Our target is RelE, an addiction module toxin from the Parcubacteria group, and our binder is a nanobody.

Here is the target sequence: MRKIFPTGTFCRDVKRIVRRKRDISALYEIIEYLRIGKDIRLTSRPHKLQGKYEGCWECHIESDWILVWEYEDGGIVLARTGSHADLFE

And here is the starting nanobody: QVKLEESGGGLVQAGRSLRLSCAASEHISSFLLMGWFRQAPGKERESVAVIVIDDGGTSYADSVKGRFTISRDNAKKTLYLQMNSLKPEDTAVYYCAAADEENFRLSSWGQGTQVTVSS

Predicted starting complex, target first:
């Protein structure tokens, strides 16, 4: 299993997702897949980001809901989650 | 380290109410969020209700909106689920869980509390 390191910004993003009445369990499920190293290519289409979040990966949780993370020695840093507008504005 | 203990389940007639409790071994103010989940026989576990601990924001599954209310009492270290207008499809084992800010891991699943709704 990999260690998971949520950033403060990620935690604030999670609170926003709950306030917008989205089902947080979908996010938790993907994070657990990343923690155990389960392949998410078929369900969530992970890919590397360019530009603002260069060096990070993103995947889709649901329509207009993405998770952004970065691999580090010893684990995964959860950087952001939310809509494209929230994350790239 | 945190132990969560569910209680309050039982057998009830459709249309009636139950209140579930989840007692924590430590202060719940340290969590990012807490929630209730349920699992019916032969089905996957599903989220029922979630609360953000510091600001009280909530989210509910569509199937329970307007009938269930999640709440907490920080002084008592307790999370609640008020379940009104119960239906047979609410029959499940109910679990509480908490996610912290350090690793975003839900607490260990306990034995849960059985809710059975008869028609």
């Amino acid at each position: 299993m990999r260690k998971i390191f949520p950033t403060g910004t990620f935690c604030r993003d999670v609170k926003r997702i709950v306030r917008r009445k989205r089902d947080i369990s979908a996010l938790y499920e993907i994070i657990e897949y990343l923690r155990i190293g389960k392949d998410i290519r078929l369900t969530s289409r992970p890919h590397k980001l360019q530009g603002k979040y260069e060096g990070c990966w993103e995947c889709h949780i649901e329509s207009d809901w993405i998770l952004v993370w970065e691999y580090e020695d010893g684990g995964i840093v959860l950087a952001r989650t939310g809509s494209h507008a929230d994350l790239f504005e | 380290q945190v132990k969560l203990e569910e209680s309050g389940g039982g057998l009830v007639q459709a249309g009636r109410s139950l209140r579930l409790s989840c007692a924590a071994s430590e202060h719940i103010s340290s969590f990012l969020l807490m929630g209730w989940f349920r699992q019916a026989p032969g089905k996957e576990r599903e989220s029922v209700a979630v609360i953000v601990i510091d600001d009280g924001g909530t989210s509910y599954a569509d199937s329970v909106k307007g009938r269930f209310t999640i709440s907490r009492d920080n002084a008592k270290k307790t999370l609640y689920l008020q379940m009104n207008s119960l239906k047979p499809e609410d029959t499940a084992v109910y679990y509480c869980a908490a996610a912290d800010e350090e690793n975003f891991r839900l607490s260990s699943w306990g034995q849960g509390t059985q809710v059975t709704v008869s028609s």

The site is mostly helical. Hydrophobic target residues such as F10, V14, V18, Y28 and I31 lie among the basic K15, R19, K21 and R35, and the nanobody meets them with all three CDR loops. Numbering runs sequentially along each chain, with no antibody scheme. Every structure and every effect on binding here comes from a computer prediction, and none is measured. Each step modifies the best design so far, which we call the parent sequence.

We begin in CDR3 with L106Y, where the leucine rests against target Y28. With L106Y in place, predicted binding rises sharply. The tyrosine keeps that contact, while binder F104 now reaches target L78 and binder R105 forms a salt bridge with target E32. The broader aromatic side chain may help seat the whole loop, and we carry it forward.

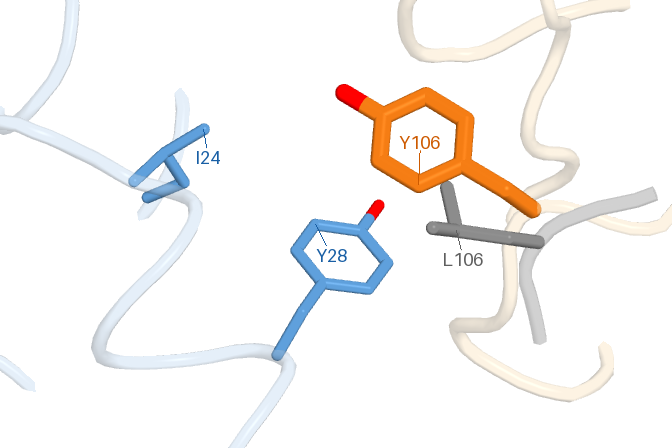
L106Y is shown beside target I24 and Y28, with the old side chain gray, the new one orange and target residues blue. Throughout, dashed lines are the polar contacts of just the one model drawn; only those that persist from model to model count as bonds in the text.

Next comes G57S in CDR2, where the glycine only grazes target V18. The variant's modelled grip is about as tight as before. The serine lies against target R19, but that contact apparently adds little, so the parent sequence stays.

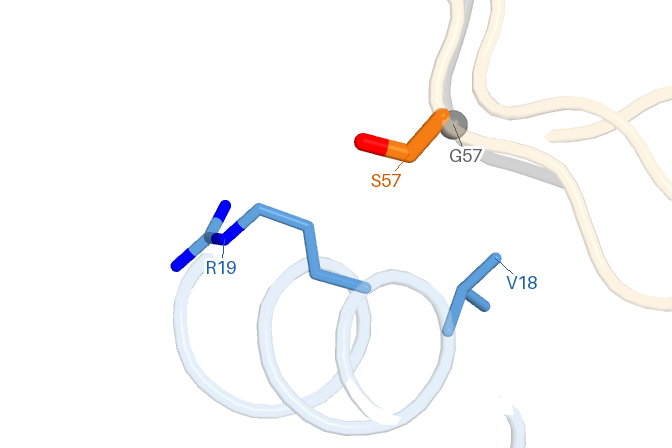
G57S is shown with target V18 and R19.

Nearby, D55E lengthens an aspartate that pairs with target R19. Relative to the parent sequence, D55E greatly weakens the predicted association. The glutamate keeps the salt bridge and also touches target K15, while binder D54 stops packing against that lysine. Binder F104 gains target P6 and C11 but loses its backbone hydrogen bond to R35. In this background, the extra reach may shift how the nanobody sits.

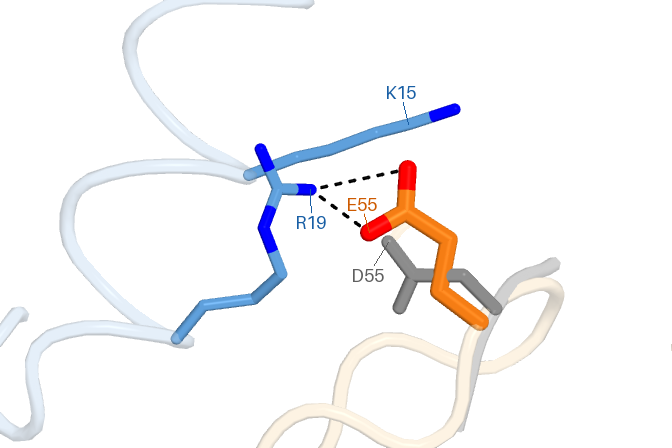
D55E is shown with target K15 and R19.

R105P replaces a CDR3 arginine that bridges to target E32 and leans on the like-charged R35. When it is introduced into the parent sequence, computed binding declines steeply. The proline touches target Y28 instead, and binder L33 and A99 lose their contacts with that ring. The missing salt bridge and constrained backbone probably outweigh any relief from repulsion.

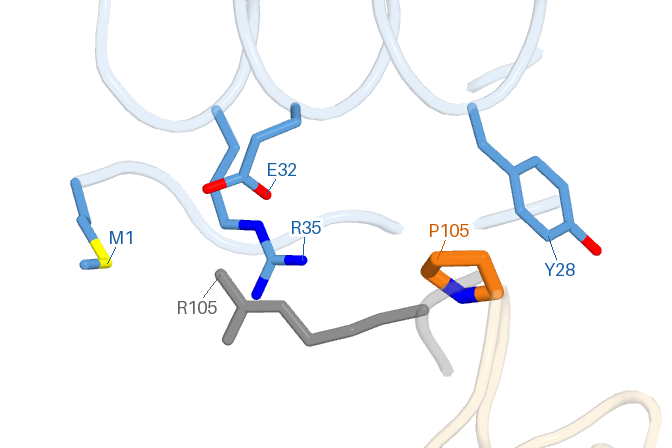
R105P is shown with target M1, Y28, E32 and R35.

Now consider V50N/S59I/R105H/Y106N. In CDR2, V50 touches target I24, and S59 meets target K21 and the backbone of R22; in CDR3, R105 and Y106 engage target E32, R35 and Y28. With these substitutions in place, predicted binding falls a long way. No reliable bound arrangement emerges, so we have no new contacts to read, though trading two packing side chains for asparagine is a plausible cost.

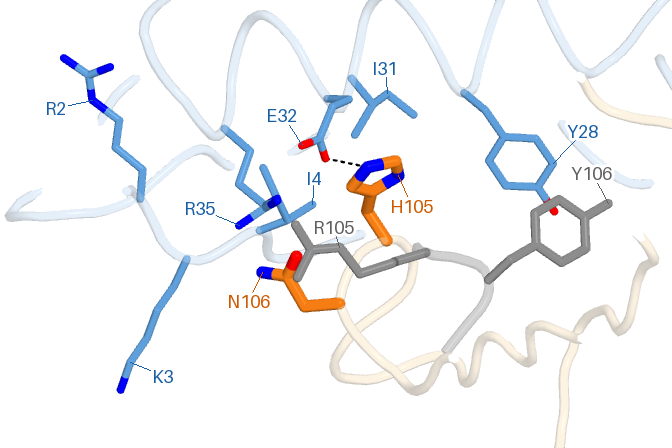
R105H/Y106N is shown with target residues including Y28, I31, E32 and R35.

The next step is G57S/A99L/D100N/N103T. G57 grazes target V18, while in CDR3, A99 touches target Y28, D100 has no steady partner, and N103 makes a backbone hydrogen bond to target R35. This variant's predicted grip is tighter than before, and it becomes the parent sequence. S57 meets target R19, L99 only brushes Y28, N100 remains free, and T103 keeps the backbone bond. Binder Y106 gains a backbone hydrogen bond to target Y28, although binder L33 and F104 give up some packing. CDR3 may have settled more favorably, but we cannot credit any one substitution.

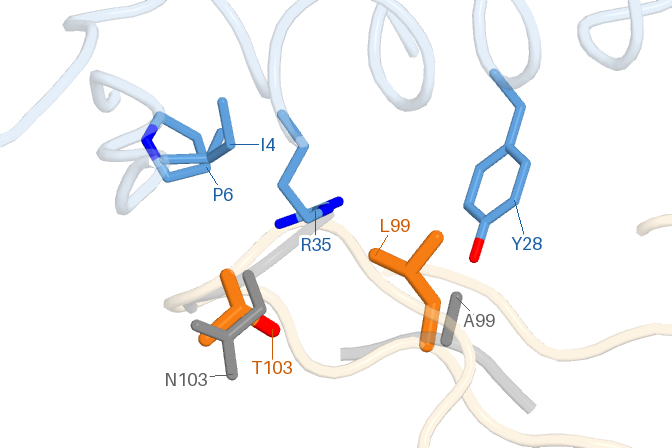
A99L/N103T is shown with target I4, P6, Y28 and R35.

Back in CDR2, D54Y replaces an aspartate that lies against target K15 and pairs with its charge. Relative to the parent sequence, it severely weakens the computed association, leaving no trustworthy placement. Tyrosine is neutral and bulky, so lost charge pairing, crowding or both could be responsible.

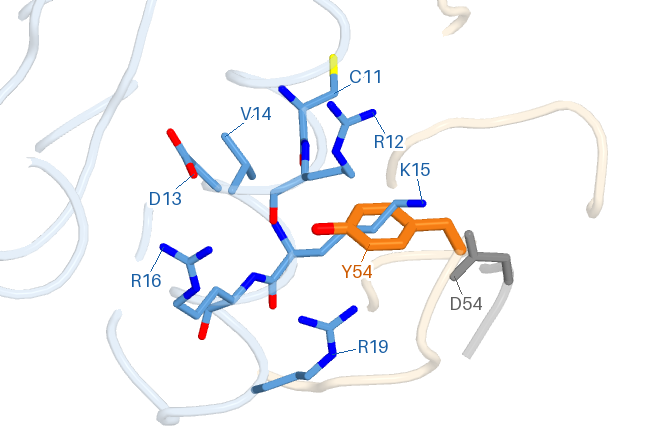
D54Y is laid onto the earlier design's pose, near target residues including C11, K15 and R19.

D54N/T58K/L99K/Y106R changes that same aspartate, along with T58, whose backbone bonds to target K21, and the two residues L99 and Y106 beside target Y28. When these enter the parent sequence, predicted binding declines sharply, and the complex is too uncertain to interpret. Removing an acid and adding three positive charges probably suits this basic surface poorly.

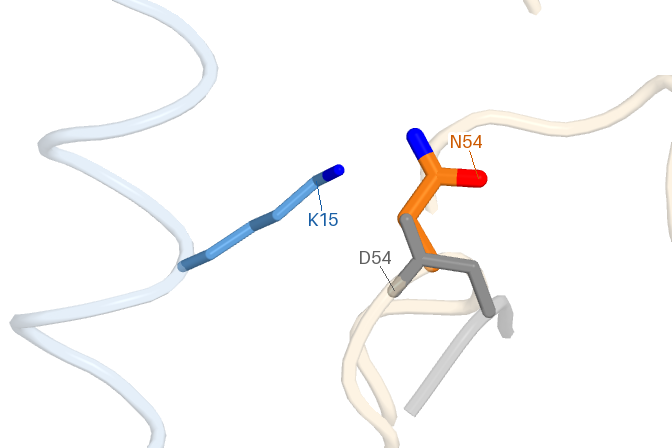
D54N is laid onto the earlier design's pose, beside target K15.

In L32Y/S57L/T58S/S59T, the CDR1 leucine touches target C11 and K15, and the three CDR2 residues run along target R19, K21 and R22. With this set in place, modelled binding drops heavily, and the nanobody has no well-defined position. Larger side chains at 32 and 57 might crowd the interface, but the effects cannot be separated.

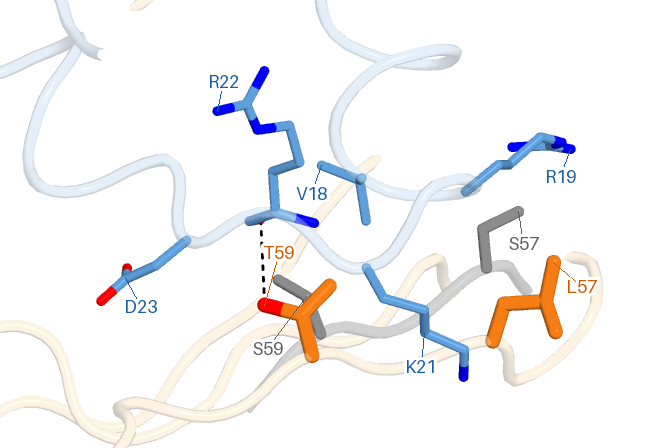
S57L/S59T is shown with target V18, R19, K21, R22 and D23.

E102S changes a CDR3 glutamate that skims target I4, F5 and P6. The variant's expected grip is essentially no tighter or looser than before. Serine skims the same residues, suggesting that this charge contributes little. The parent sequence stays.

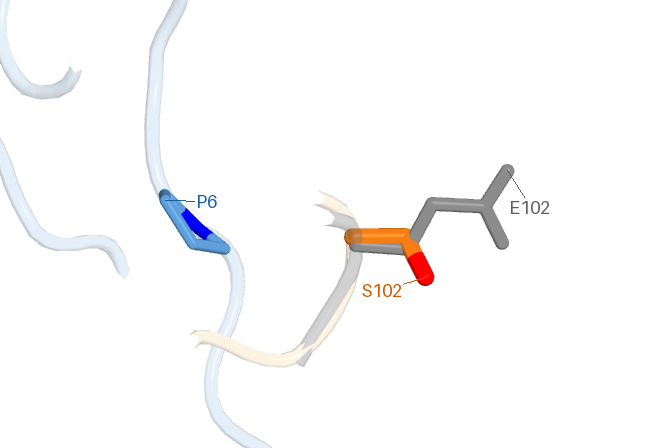
E102S is shown with target P6.

S57N alters the serine lying against target R19. Relative to the parent sequence, it leaves the predicted association about the same, and it is not kept. Asparagine still touches R19, while binder D55 loses its salt bridge to that arginine, so the bridge seems dispensable in this setting.

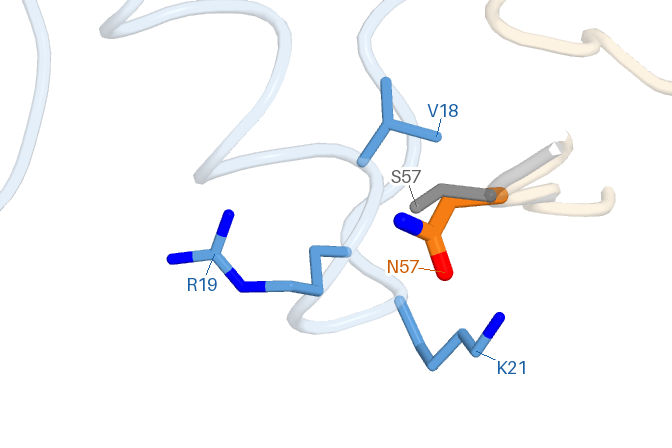
S57N is shown with target V18, R19 and K21.

Now take F104P. This CDR3 phenylalanine sits among target F10, V14, Y28 and I31, with its backbone bonded to R35. When proline is introduced, computed binding declines drastically, and no dependable docking remains. The likely explanation is that proline can neither fill the hydrophobic patch nor donate a backbone hydrogen bond.

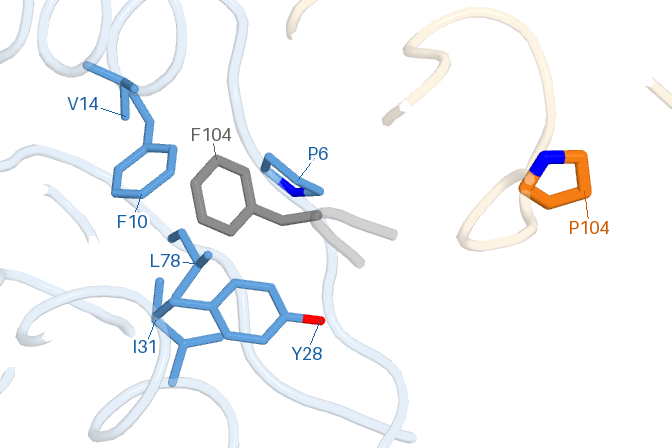
F104P is laid onto the earlier design's pose, among target P6, F10, V14, Y28, I31 and L78.

L33Y/T58W/L99F/F104Y changes that phenylalanine too, plus L33, which brushes target V14, V18 and I24, T58 at target K21, and L99 near target Y28. With these aromatics in place, predicted binding falls steeply, and the bound geometry is unresolved. The added bulk may not fit, or the hydroxyl at 104 may be costly to bury.

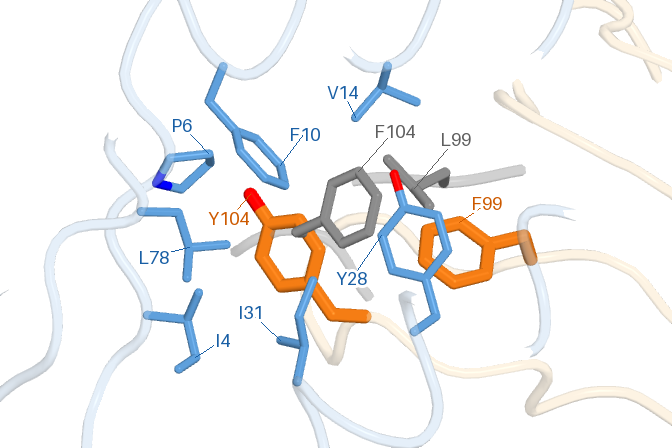
L99F/F104Y is shown with target residues including F10, V14, Y28 and I31.

S57K/F104L/R105K/Y106R replaces the serine at target R19 and the CDR3 stretch that engages the target's hydrophobic patch, E32 and R35. The variant's modelled grip is far looser than before. We have no credible complex to inspect, but losing two aromatic rings while adding positive charge is a reasonable suspect.

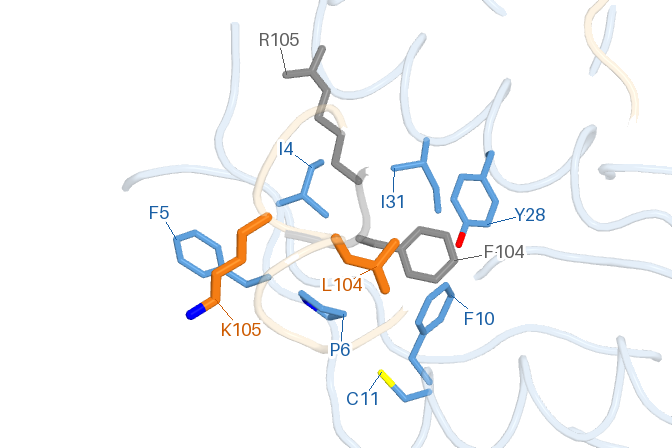
F104L/R105K is shown with target residues including F10, C11, Y28 and I31.

For L32V/V52D/D54S/T103D, the old leucine touches target C11 and K15, the valine covers K15 and V18, the aspartate pairs with K15, and the threonine's backbone bonds to R35. Relative to the parent sequence, this set greatly weakens the predicted association, with no clear binding mode. Three of the target lysine's partners change together, and an acid against hydrophobic V18 may be unwelcome even on a basic target.

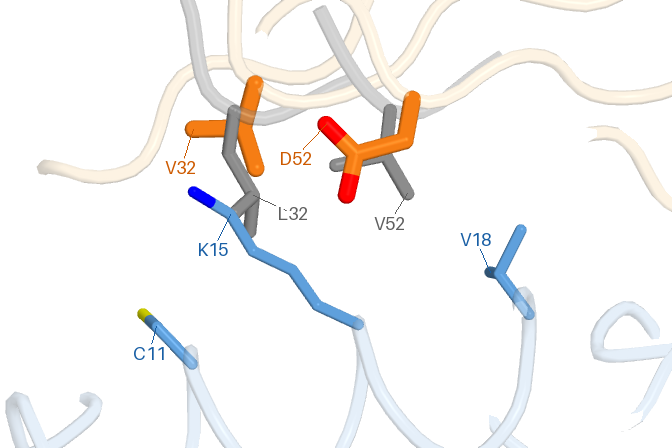
L32V/V52D is shown with target C11, K15 and V18.

In S30G/D55E/E102S/S107D, D55 pairs with target R19, E102 skims target I4, F5 and P6, and neither S30 in CDR1 nor S107 in CDR3 has a steady partner. When these enter the parent sequence, predicted binding improves, and all four are carried forward. E55 keeps the salt bridge and packs against target K15 and R19, and binder L32 gains target V14. S102 remains peripheral, and G30 and D107 make no lasting contact. Recall that D55E alone fares far worse in an earlier background, and E102S alone changes little. Context appears to matter, though the contacts do not tell us how.

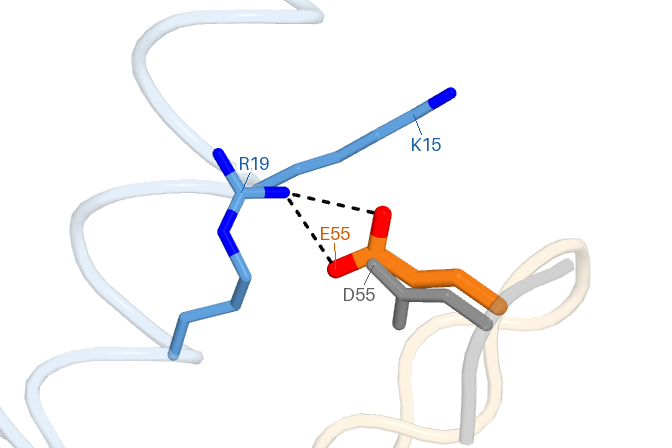
D55E is shown with target K15 and R19.

L32I/E55V/S59Y/R105S changes the leucine against target C11, V14 and K15, the glutamate paired with R19, the serine at K21 and R22, and the arginine paired with E32. With these in place, computed binding falls sharply, and the docking becomes uncertain. Removing two salt bridges and enlarging a small hydrogen-bonding residue could each contribute.

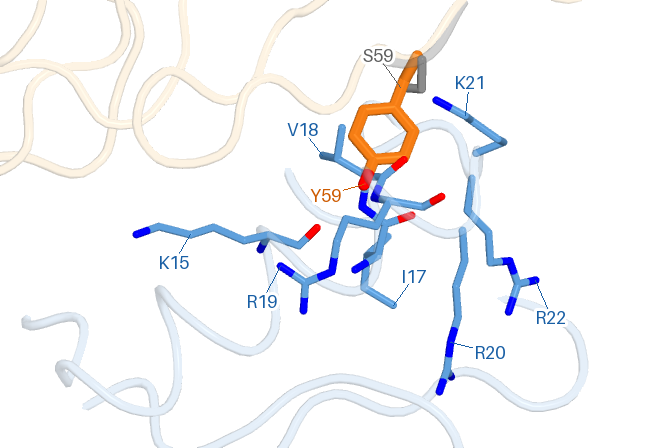
S59Y is laid onto the earlier design's pose, near target residues including V18, R19, K21 and R22.

The best design therefore carries S30G/D55E/G57S/A99L/D100N/E102S/N103T/L106Y/S107D. It is predicted to bind far better than the start, with a confidently modelled interface.

Here is its sequence: QVKLEESGGGLVQAGRSLRLSCAASEHISGFLLMGWFRQAPGKERESVAVIVIDEGSTSYADSVKGRFTISRDNAKKTLYLQMNSLKPEDTAVYYCAALNESTFRYDSWGQGTQVTVSS

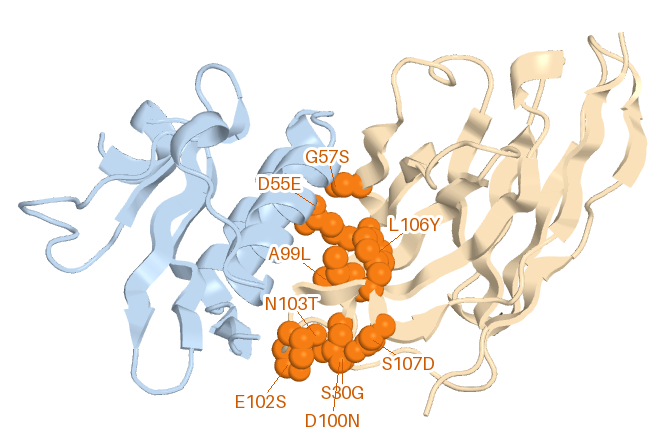
The whole final complex is shown with the target pale blue, the binder pale orange and side chains that differ from the start as orange spheres.

So what does this target want? In CDR3, the predictions favor F104 in the patch formed by target F10, V14, Y28, I31 and L78, with R105 reaching target E32 and a tyrosine at 106 against target Y28. That tyrosine is the one gain we can assign to a single substitution. Around target K15 and V18, they favor the aliphatic binder residues L32 and V52, with D54 pairing with the lysine. An acid at 55 faces target R19, its preferred length depending on the rest of the sequence. Binder T58, S59 and T103 supply hydrogen bonds involving the backbone, while positions 57 and 102 tolerate the small polar substitutions tried.

The predictions argue against proline at 104 or 105 and tyrosine at 54. More tentatively, because those changes come in groups, they also discourage adding positive charge, piling on bulk, or putting polar side chains where the nanobody covers hydrophobic surface.